Mutating a nanobody against a bacterial Fic-like domain

The starting design was a 115-residue nanobody (VHH), modelled against a bacterial protein annotated as containing a filamentation induced by cAMP (Fic)-like C-terminal domain. The structures and outcomes described here were all computed, and none was measured.

Target sequence: MNTGQVTGEIKKLVQVCISELSRKELQSKLKLKHRDNFTDKYLKPALEAGFIEMTIPEKPRSSKQKYRLTIKGKSILEVIVYNKFMKEVVK

Starting nanobody: QVQLQESGGGLVQAGGSLRLSCAASGSSDGILIVTWYRQAPGKQREWVATMLSFGRLMYASSVEGRFTLSRDNAKNTVYLQMNSLKPEDTAVYYCNLEEDLEDYWGQGTQVTVSS

Predicted structure:
């Protein structure tokens, strides 16, 4: 998995998406106050790149909508963590 | 606020085993990313092992095959089972919990492995 194409915003979102979480829960975990900034810089890019997915994709505006990591999202999280600790241990 | 308590350290002979615990208390909604580090006097802190939120386990090569992470969600506790201990494993072991992009640290537990 190539992480050079993953923004800092997407990396942060992937790190807080610990389960199936609502938009509001994700935004709160990132400590972001402005919904449009969260949506435009974090949520939409992560959805478009395939790192997260809707739990109710047929009803995109559902008040019950939640988001979860895809397989691709989990793989990026592993790479982020590996890169964080690689130089402390492996050569 | 989350508080971490490490336990399970002590003095053990080479080849022995210890199980460290990292118990989280407070208003956390669960253990997100838990990392064990260790630091011997006069040396840099060294990564030991990490548990990711979805259960993926990662180990430093120096401990892989000897150390095992596990989790008890009901107790909000992560364990580090340390087998086949060597004198070079001697260090203060620290637990780090990442939650909502914030780091929480315990005070550390001393592990001493004698030959």

Numbering runs sequentially along each chain, without an antibody numbering scheme. The nanobody's CDR2 lay along a target helix, with Leu52, Phe54 and Arg56 covering the stretch from Lys74 to Val81. Its Thr35, Trp47 and Thr50 gathered around target Phe85, while Leu32 and Ser53 met target Ile18. In CDR3, Leu101 rested against Lys12, Gln15 and Val16 of another target helix. The binder's acidic residues paired with target lysines: Asp29 and Asp100 with Lys29, Glu98 with Lys84, and Glu102 with Lys31.

Each trial was built on, and compared with, the best design so far, called the parent.

Trial 1. L101K yielded a binder predicted to grip the target less firmly than the parent. Leu101 had lain against target Lys12, Gln15 and Val16, and with lysine there the binder could not be placed reliably. A positive charge beside Lys12, replacing a branched hydrophobic contact, was probably a poor exchange. Leucine stayed.

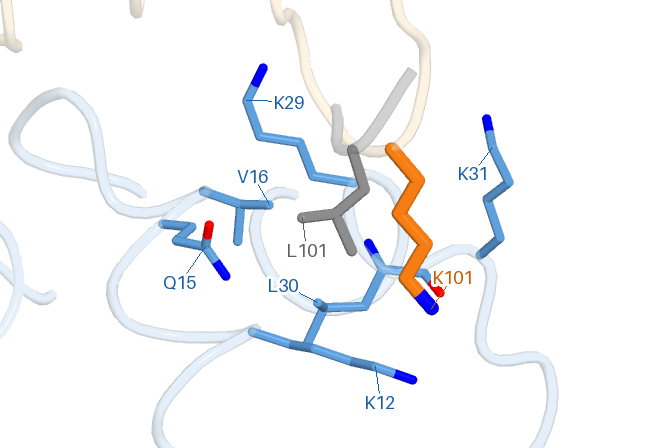
L101K superposed on the parent's pose near target Lys12, Gln15 and Val16, with the old side chain gray, the new one orange and target residues blue. In every panel, a dashed line is a polar contact in that particular model; only those that persist from model to model count as bonds in the text.

Trial 2. Bearing L32F, T35S and F54L, the binder was predicted to bind more weakly. The original residues had met target Ile18, Phe85 and the Lys74/Leu77/Glu78 patch, respectively, and the variant's position was uncertain. Trimming residues 35 and 54 may have cost packing, or phenylalanine may have crowded Ile18, but these effects could not be separated. None was kept.

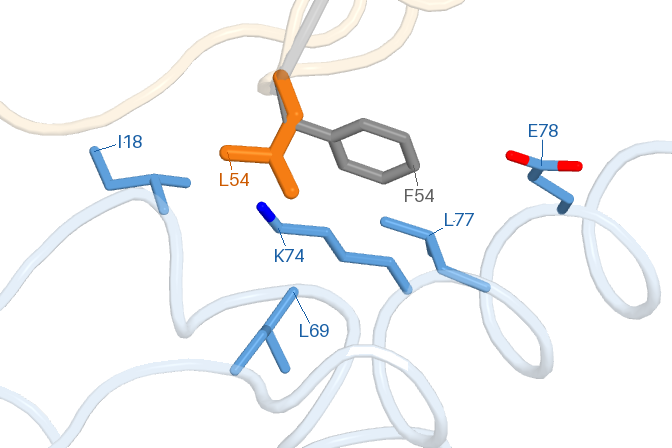
F54L superposed on the parent's pose, with target Ile18, Lys74, Leu77 and Glu78.

Trial 3. Introducing L52I and D103E increased the predicted affinity. In CDR2, Ile52 met target Glu78 and Val81 just as leucine had, while CDR3 residue 103 made no consistent contact before or after. Elsewhere, binder Leu32 reached Gln15 and Ile33 reached Val81, although Ser53 drew back from Ile18. The branching of isoleucine may have adjusted how the loops sat, but neither mutation was tested alone. Both entered the parent.

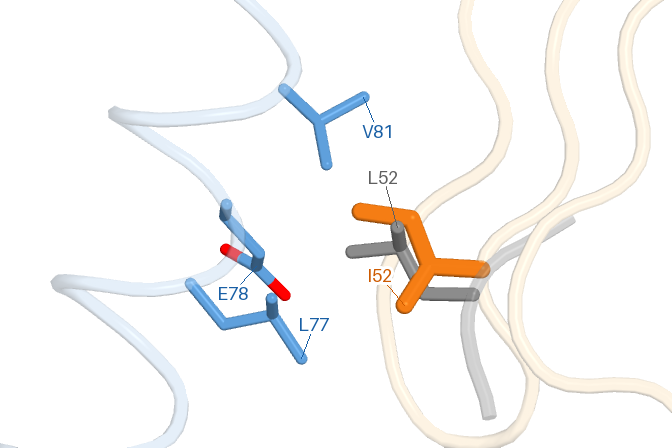
L52I beside target Leu77, Glu78 and Val81.

Trial 4. For L101Y, predicted binding was lower. The leucine's fit against target Lys12, Gln15 and Val16 gave way to a poorly defined complex. Since tyrosine is uncharged, repulsion could not be the whole story at this position, and the site seemed to prefer a compact aliphatic shape to a large ring. The parent was retained.

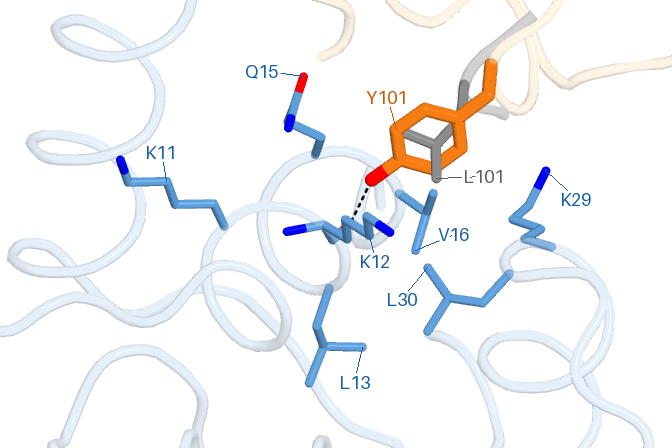
L101Y amid target Lys12, Gln15, Val16 and Leu30.

Trial 5. Grafting D29W and L101R onto the parent greatly loosened its predicted grip. Asp29, in CDR1, only grazed target Ile18 and Lys29 in this parent, whereas Leu101 still held its helical patch. No dependable arrangement emerged for the variant. Arginine, which brought a positive charge toward Lys12, was the likelier culprit, though this trial alone could not establish that. Both were dropped.

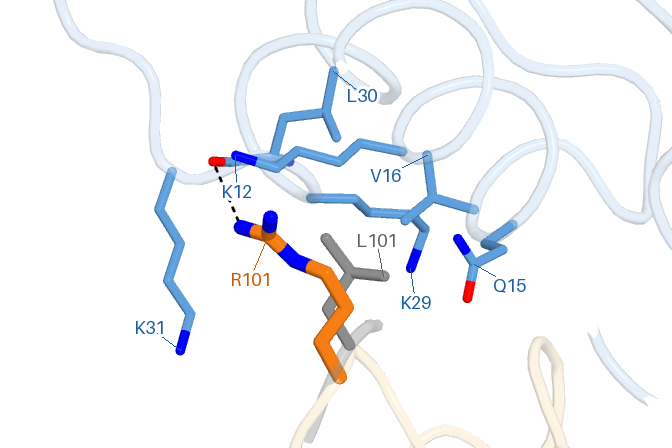
L101R with target Lys12, Gln15, Val16 and Lys29.

Trial 6. Given D29W alone, the binder was expected to bind about as well as the parent. Tryptophan found no lasting partner in place of the aspartate's marginal contacts. Binder Ile31 picked up target Ile18, while Leu32 let go of both Ile18 and Gln15. This tolerance pointed to L101R as the main problem in the previous trial. With nothing gained, Asp29 stayed.

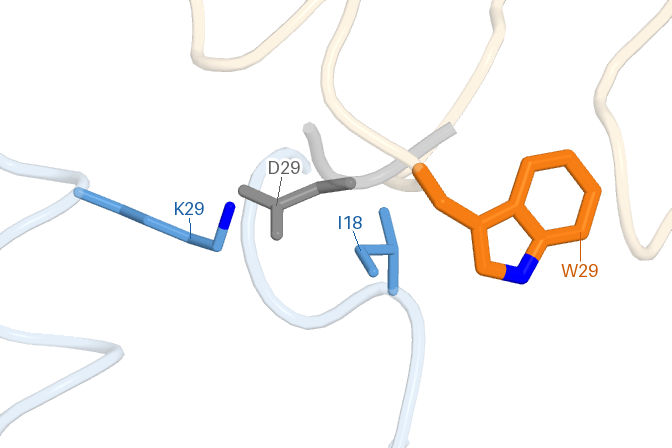
D29W near target Ile18 and Lys29.

Trial 7. M58L with L101H yielded a weaker predicted grip. Met58, in CDR2, had lain over target Glu78 and Val81, and Leu101 over Lys12, Gln15 and Val16, but the variant could not be docked with confidence. A polar ring at 101 was consistent with the earlier losses there, although a shorter reach at 58 may also have mattered. The parent stood.

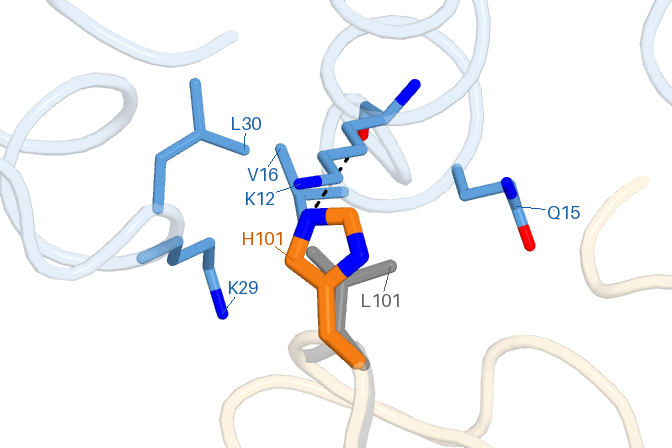
L101H beside target Lys12, Gln15 and Val16.

Trial 8. Bearing D29L, G55P and D100E, the binder was predicted to bind far more weakly. Asp100 had nestled against target Lys29 in a salt bridge, Asp29 had been peripheral, and Gly55 had made no regular contact. The new binding mode was unresolved. Proline may have distorted the CDR2 turn between Phe54 and Arg56, and glutamate, despite keeping the charge, may have been too long. All were discarded.

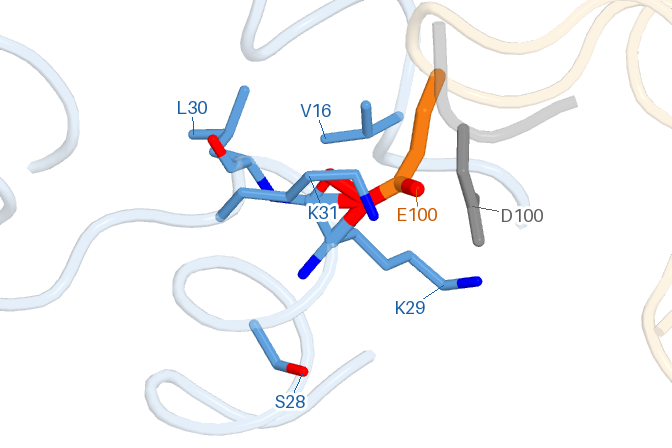
D100E near target Val16, Lys29 and Lys31.

Trial 9. Introducing D29E and L101K sharply decreased the predicted affinity, and neither was kept. The light contacts of Asp29 and the hydrophobic seat of Leu101 gave way to an uncertain placement. Lysine at 101 had already been unfavorable alone, and a longer acid at 29 did not rescue it. Because the parent had changed since trial 1, the larger drop could not simply be assigned to D29E.

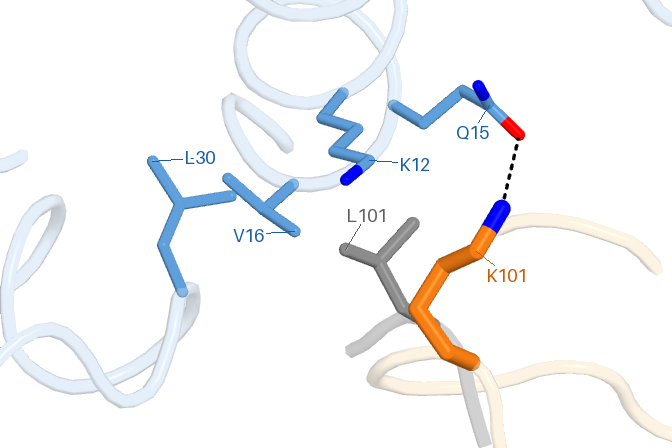
L101K with target Lys12, Gln15, Val16 and Leu30.

Trial 10. For I33V, L101T and E102Q together, predicted binding was much lower. Ile33 had touched target Val81, Leu101 had covered its usual patch, and Glu102 had paired with Lys31. The variant had no trustworthy pose to inspect. Shortening the hydrophobic side chains while neutralizing the acid plausibly weakened several parts of the interface at once. The parent was unchanged.

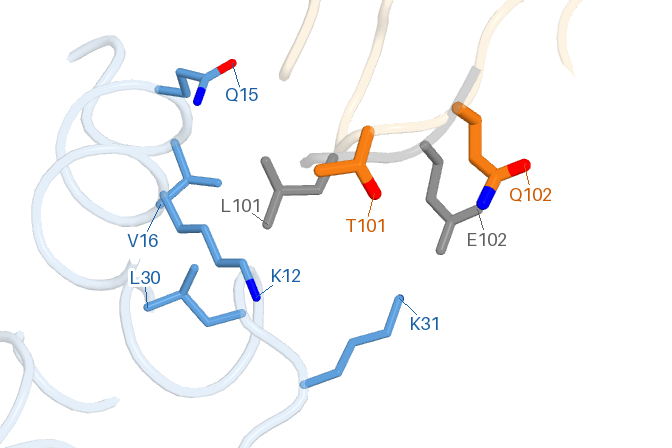
L101T and E102Q near target Lys12, Gln15, Val16 and Lys31.

Trial 11. Grafting on D29L, R56N and L101Y loosened the predicted grip. Besides altering the peripheral Asp29, this removed Arg56 from target Glu78 and Leu101 from its helix, and the binder's orientation became unclear. Asparagine lacks the reach and charge that suit arginine to a glutamate, but L101Y had been harmful alone and could have accounted for the loss. None was carried forward.

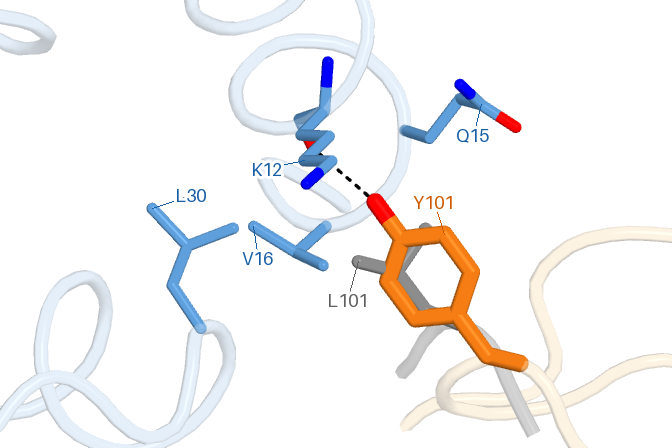
L101Y against target Lys12, Gln15, Val16 and Leu30.

Trial 12. Given L32N, the binder was expected to bind better. In CDR1, Leu32 had touched target Gln15 and Ile18, whereas asparagine kept only Ile18. Framework Tyr37 also lost its contact with Phe85, so the contacts did not explain the gain. Perhaps a polar residue better suited a partly exposed position or the shape of the loop. Asn32 joined the parent.

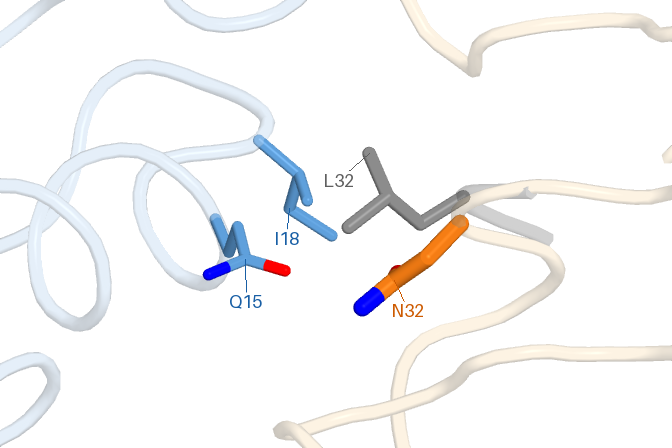
L32N beside target Gln15 and Ile18.

Trial 13. E98K, D100E and E102Q yielded a binder with a far weaker predicted grip. The original CDR3 acids had formed salt bridges with target Lys84, Lys29 and Lys31, respectively. Reversing the first, lengthening the second and neutralizing the third left no convincing complex. The loop probably needed to complement this lysine-rich surface, though no individual bridge was shown to be essential. The mutations were set aside.

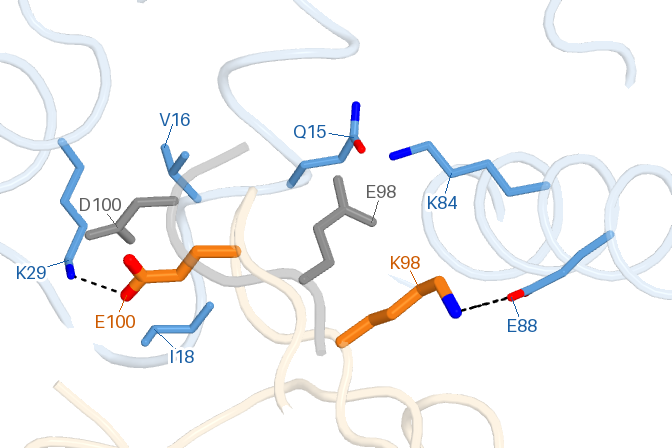
D100E and E98K with target Gln15, Lys29, Lys84 and Glu88.

Trial 14. Bearing S53E, the binder was predicted to bind less strongly. In CDR2, Ser53 had only brushed target Ile18, and glutamate made fuller contact with it. Framework Arg45, meanwhile, lost a salt bridge to target Glu88. The added contact may have been costly, since a carboxylate beside a hydrophobic side chain gives up water without gaining a partner. Serine stayed.

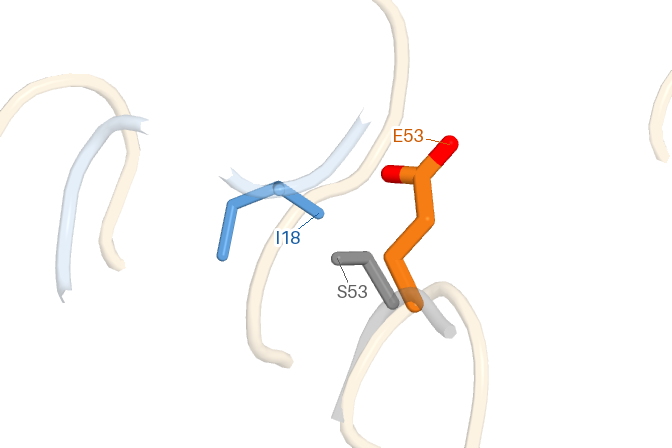
S53E next to target Ile18.

Trial 15. Introducing S28T, I33N and M58F greatly increased the predicted affinity. Phe58 lay against target Glu78 and Val81, whereas methionine in this parent had merely skimmed Tyr82. Asn33 gave up the isoleucine's contact with Val81 and only grazed Ile18, and residue 28 remained unengaged.

Elsewhere, binder Asp29 gained Ile18, Tyr37 regained Phe85 and Trp47 reached Met86, while Asn32 left Ile18 and both Tyr37 and Arg45 left Glu88. A broad ring lying on the helix was the most plausible source of the gain, but it was not isolated. All three mutations entered the parent.

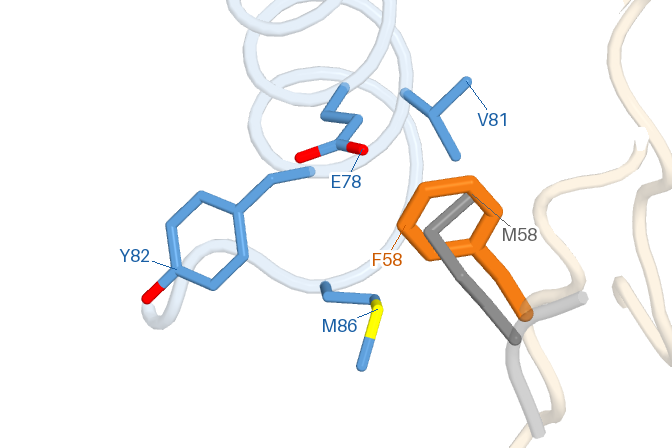
M58F with target Glu78, Val81, Tyr82 and Met86.

Trial 16. For I31N with E98Y, predicted binding was essentially steady. Glu98 by now only brushed target Gln15, whereas tyrosine hydrogen-bonded to it and also lay against Lys84 and Phe85. In CDR1, Asn31 came lightly up to Ile18 and Ser19, where isoleucine had made no consistent contact.

Binder Tyr37 traded packing against Phe85 for a hydrogen bond to its backbone, Trp47 left Phe85, Thr50 moved from Val81 to Met86, and Ile52 picked up Val81. The gains and losses apparently balanced, and the parent was kept.

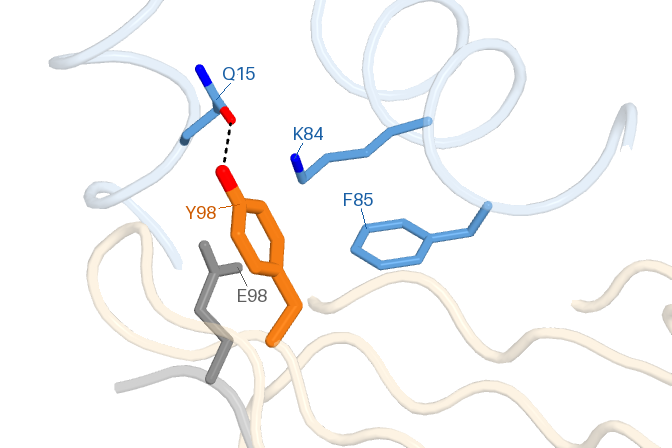
E98Y among target Gln15, Lys84 and Phe85.

Trial 17. Grafting I31N, N33I and E98Y onto the parent improved its predicted grip. Where Asn33 had grazed target Ile18, the restored isoleucine lodged among Ile18, Val81 and Phe85. Asn31 now hydrogen-bonded to Ser19, and Tyr98 again bonded to Gln15 while resting against Lys84 and Phe85. Binder Tyr37, Thr50 and Ile52 gained the same contacts as in trial 16, while Asp29 left Ile18, and Thr35 and Tyr37 lost their packing against Phe85.

Only residue 33 distinguished this variant from the previous one, so isoleucine made the difference in this setting, probably by filling a hydrophobic gap. Trial 15 may therefore have gained despite I33N. All three mutations were kept.

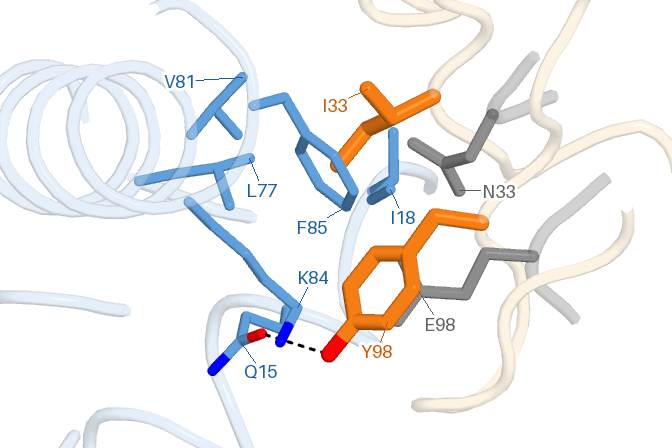
N33I and E98Y with target Gln15, Ile18, Val81, Lys84 and Phe85.

That last variant was the best overall, with a confidently modelled interface and far stronger predicted binding than the start. Its net mutations were S28T, I31N, L32N, L52I, M58F, E98Y and D103E.

Final nanobody: QVQLQESGGGLVQAGGSLRLSCAASGSTDGNNIVTWYRQAPGKQREWVATMISFGRLFYASSVEGRFTLSRDNAKNTVYLQMNSLKPEDTAVYYCNLYEDLEEYWGQGTQVTVSS

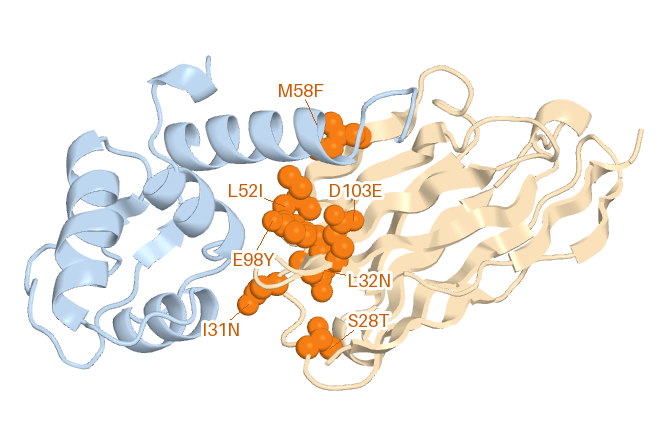
The final complex, with the target pale blue, the binder pale orange and side chains that differ from the start as orange spheres.

The predictions favor a binder that covers this target's hydrophobic surface and meets its flanking lysines with acids. The clearest preference is for leucine at binder position 101, against target Lys12, Gln15 and Val16: every variant with a basic, aromatic or small polar residue there fared worse. Isoleucine at 33 suits the patch formed by Ile18, Val81 and Phe85. Along the helix from Lys74 to Val81, the favored CDR2 offers Ile52, aromatic rings at 54 and 58, and Arg56 for target Glu78, although these were only tested in combinations.

Around that core, the models favor binder Asp100 and Glu102 facing target Lys29 and Lys31, and a small polar residue at 32. Tyr98 and Asn31 supply hydrogen bonds to Gln15 and Ser19, but they accompanied a predicted gain only when Ile33 was present. The changes to avoid are replacing Leu101, putting glutamate at 53 beside target Ile18, and stripping negative charge from CDR3 without a compensating contact. On weaker evidence, proline in the CDR2 turn is best avoided too.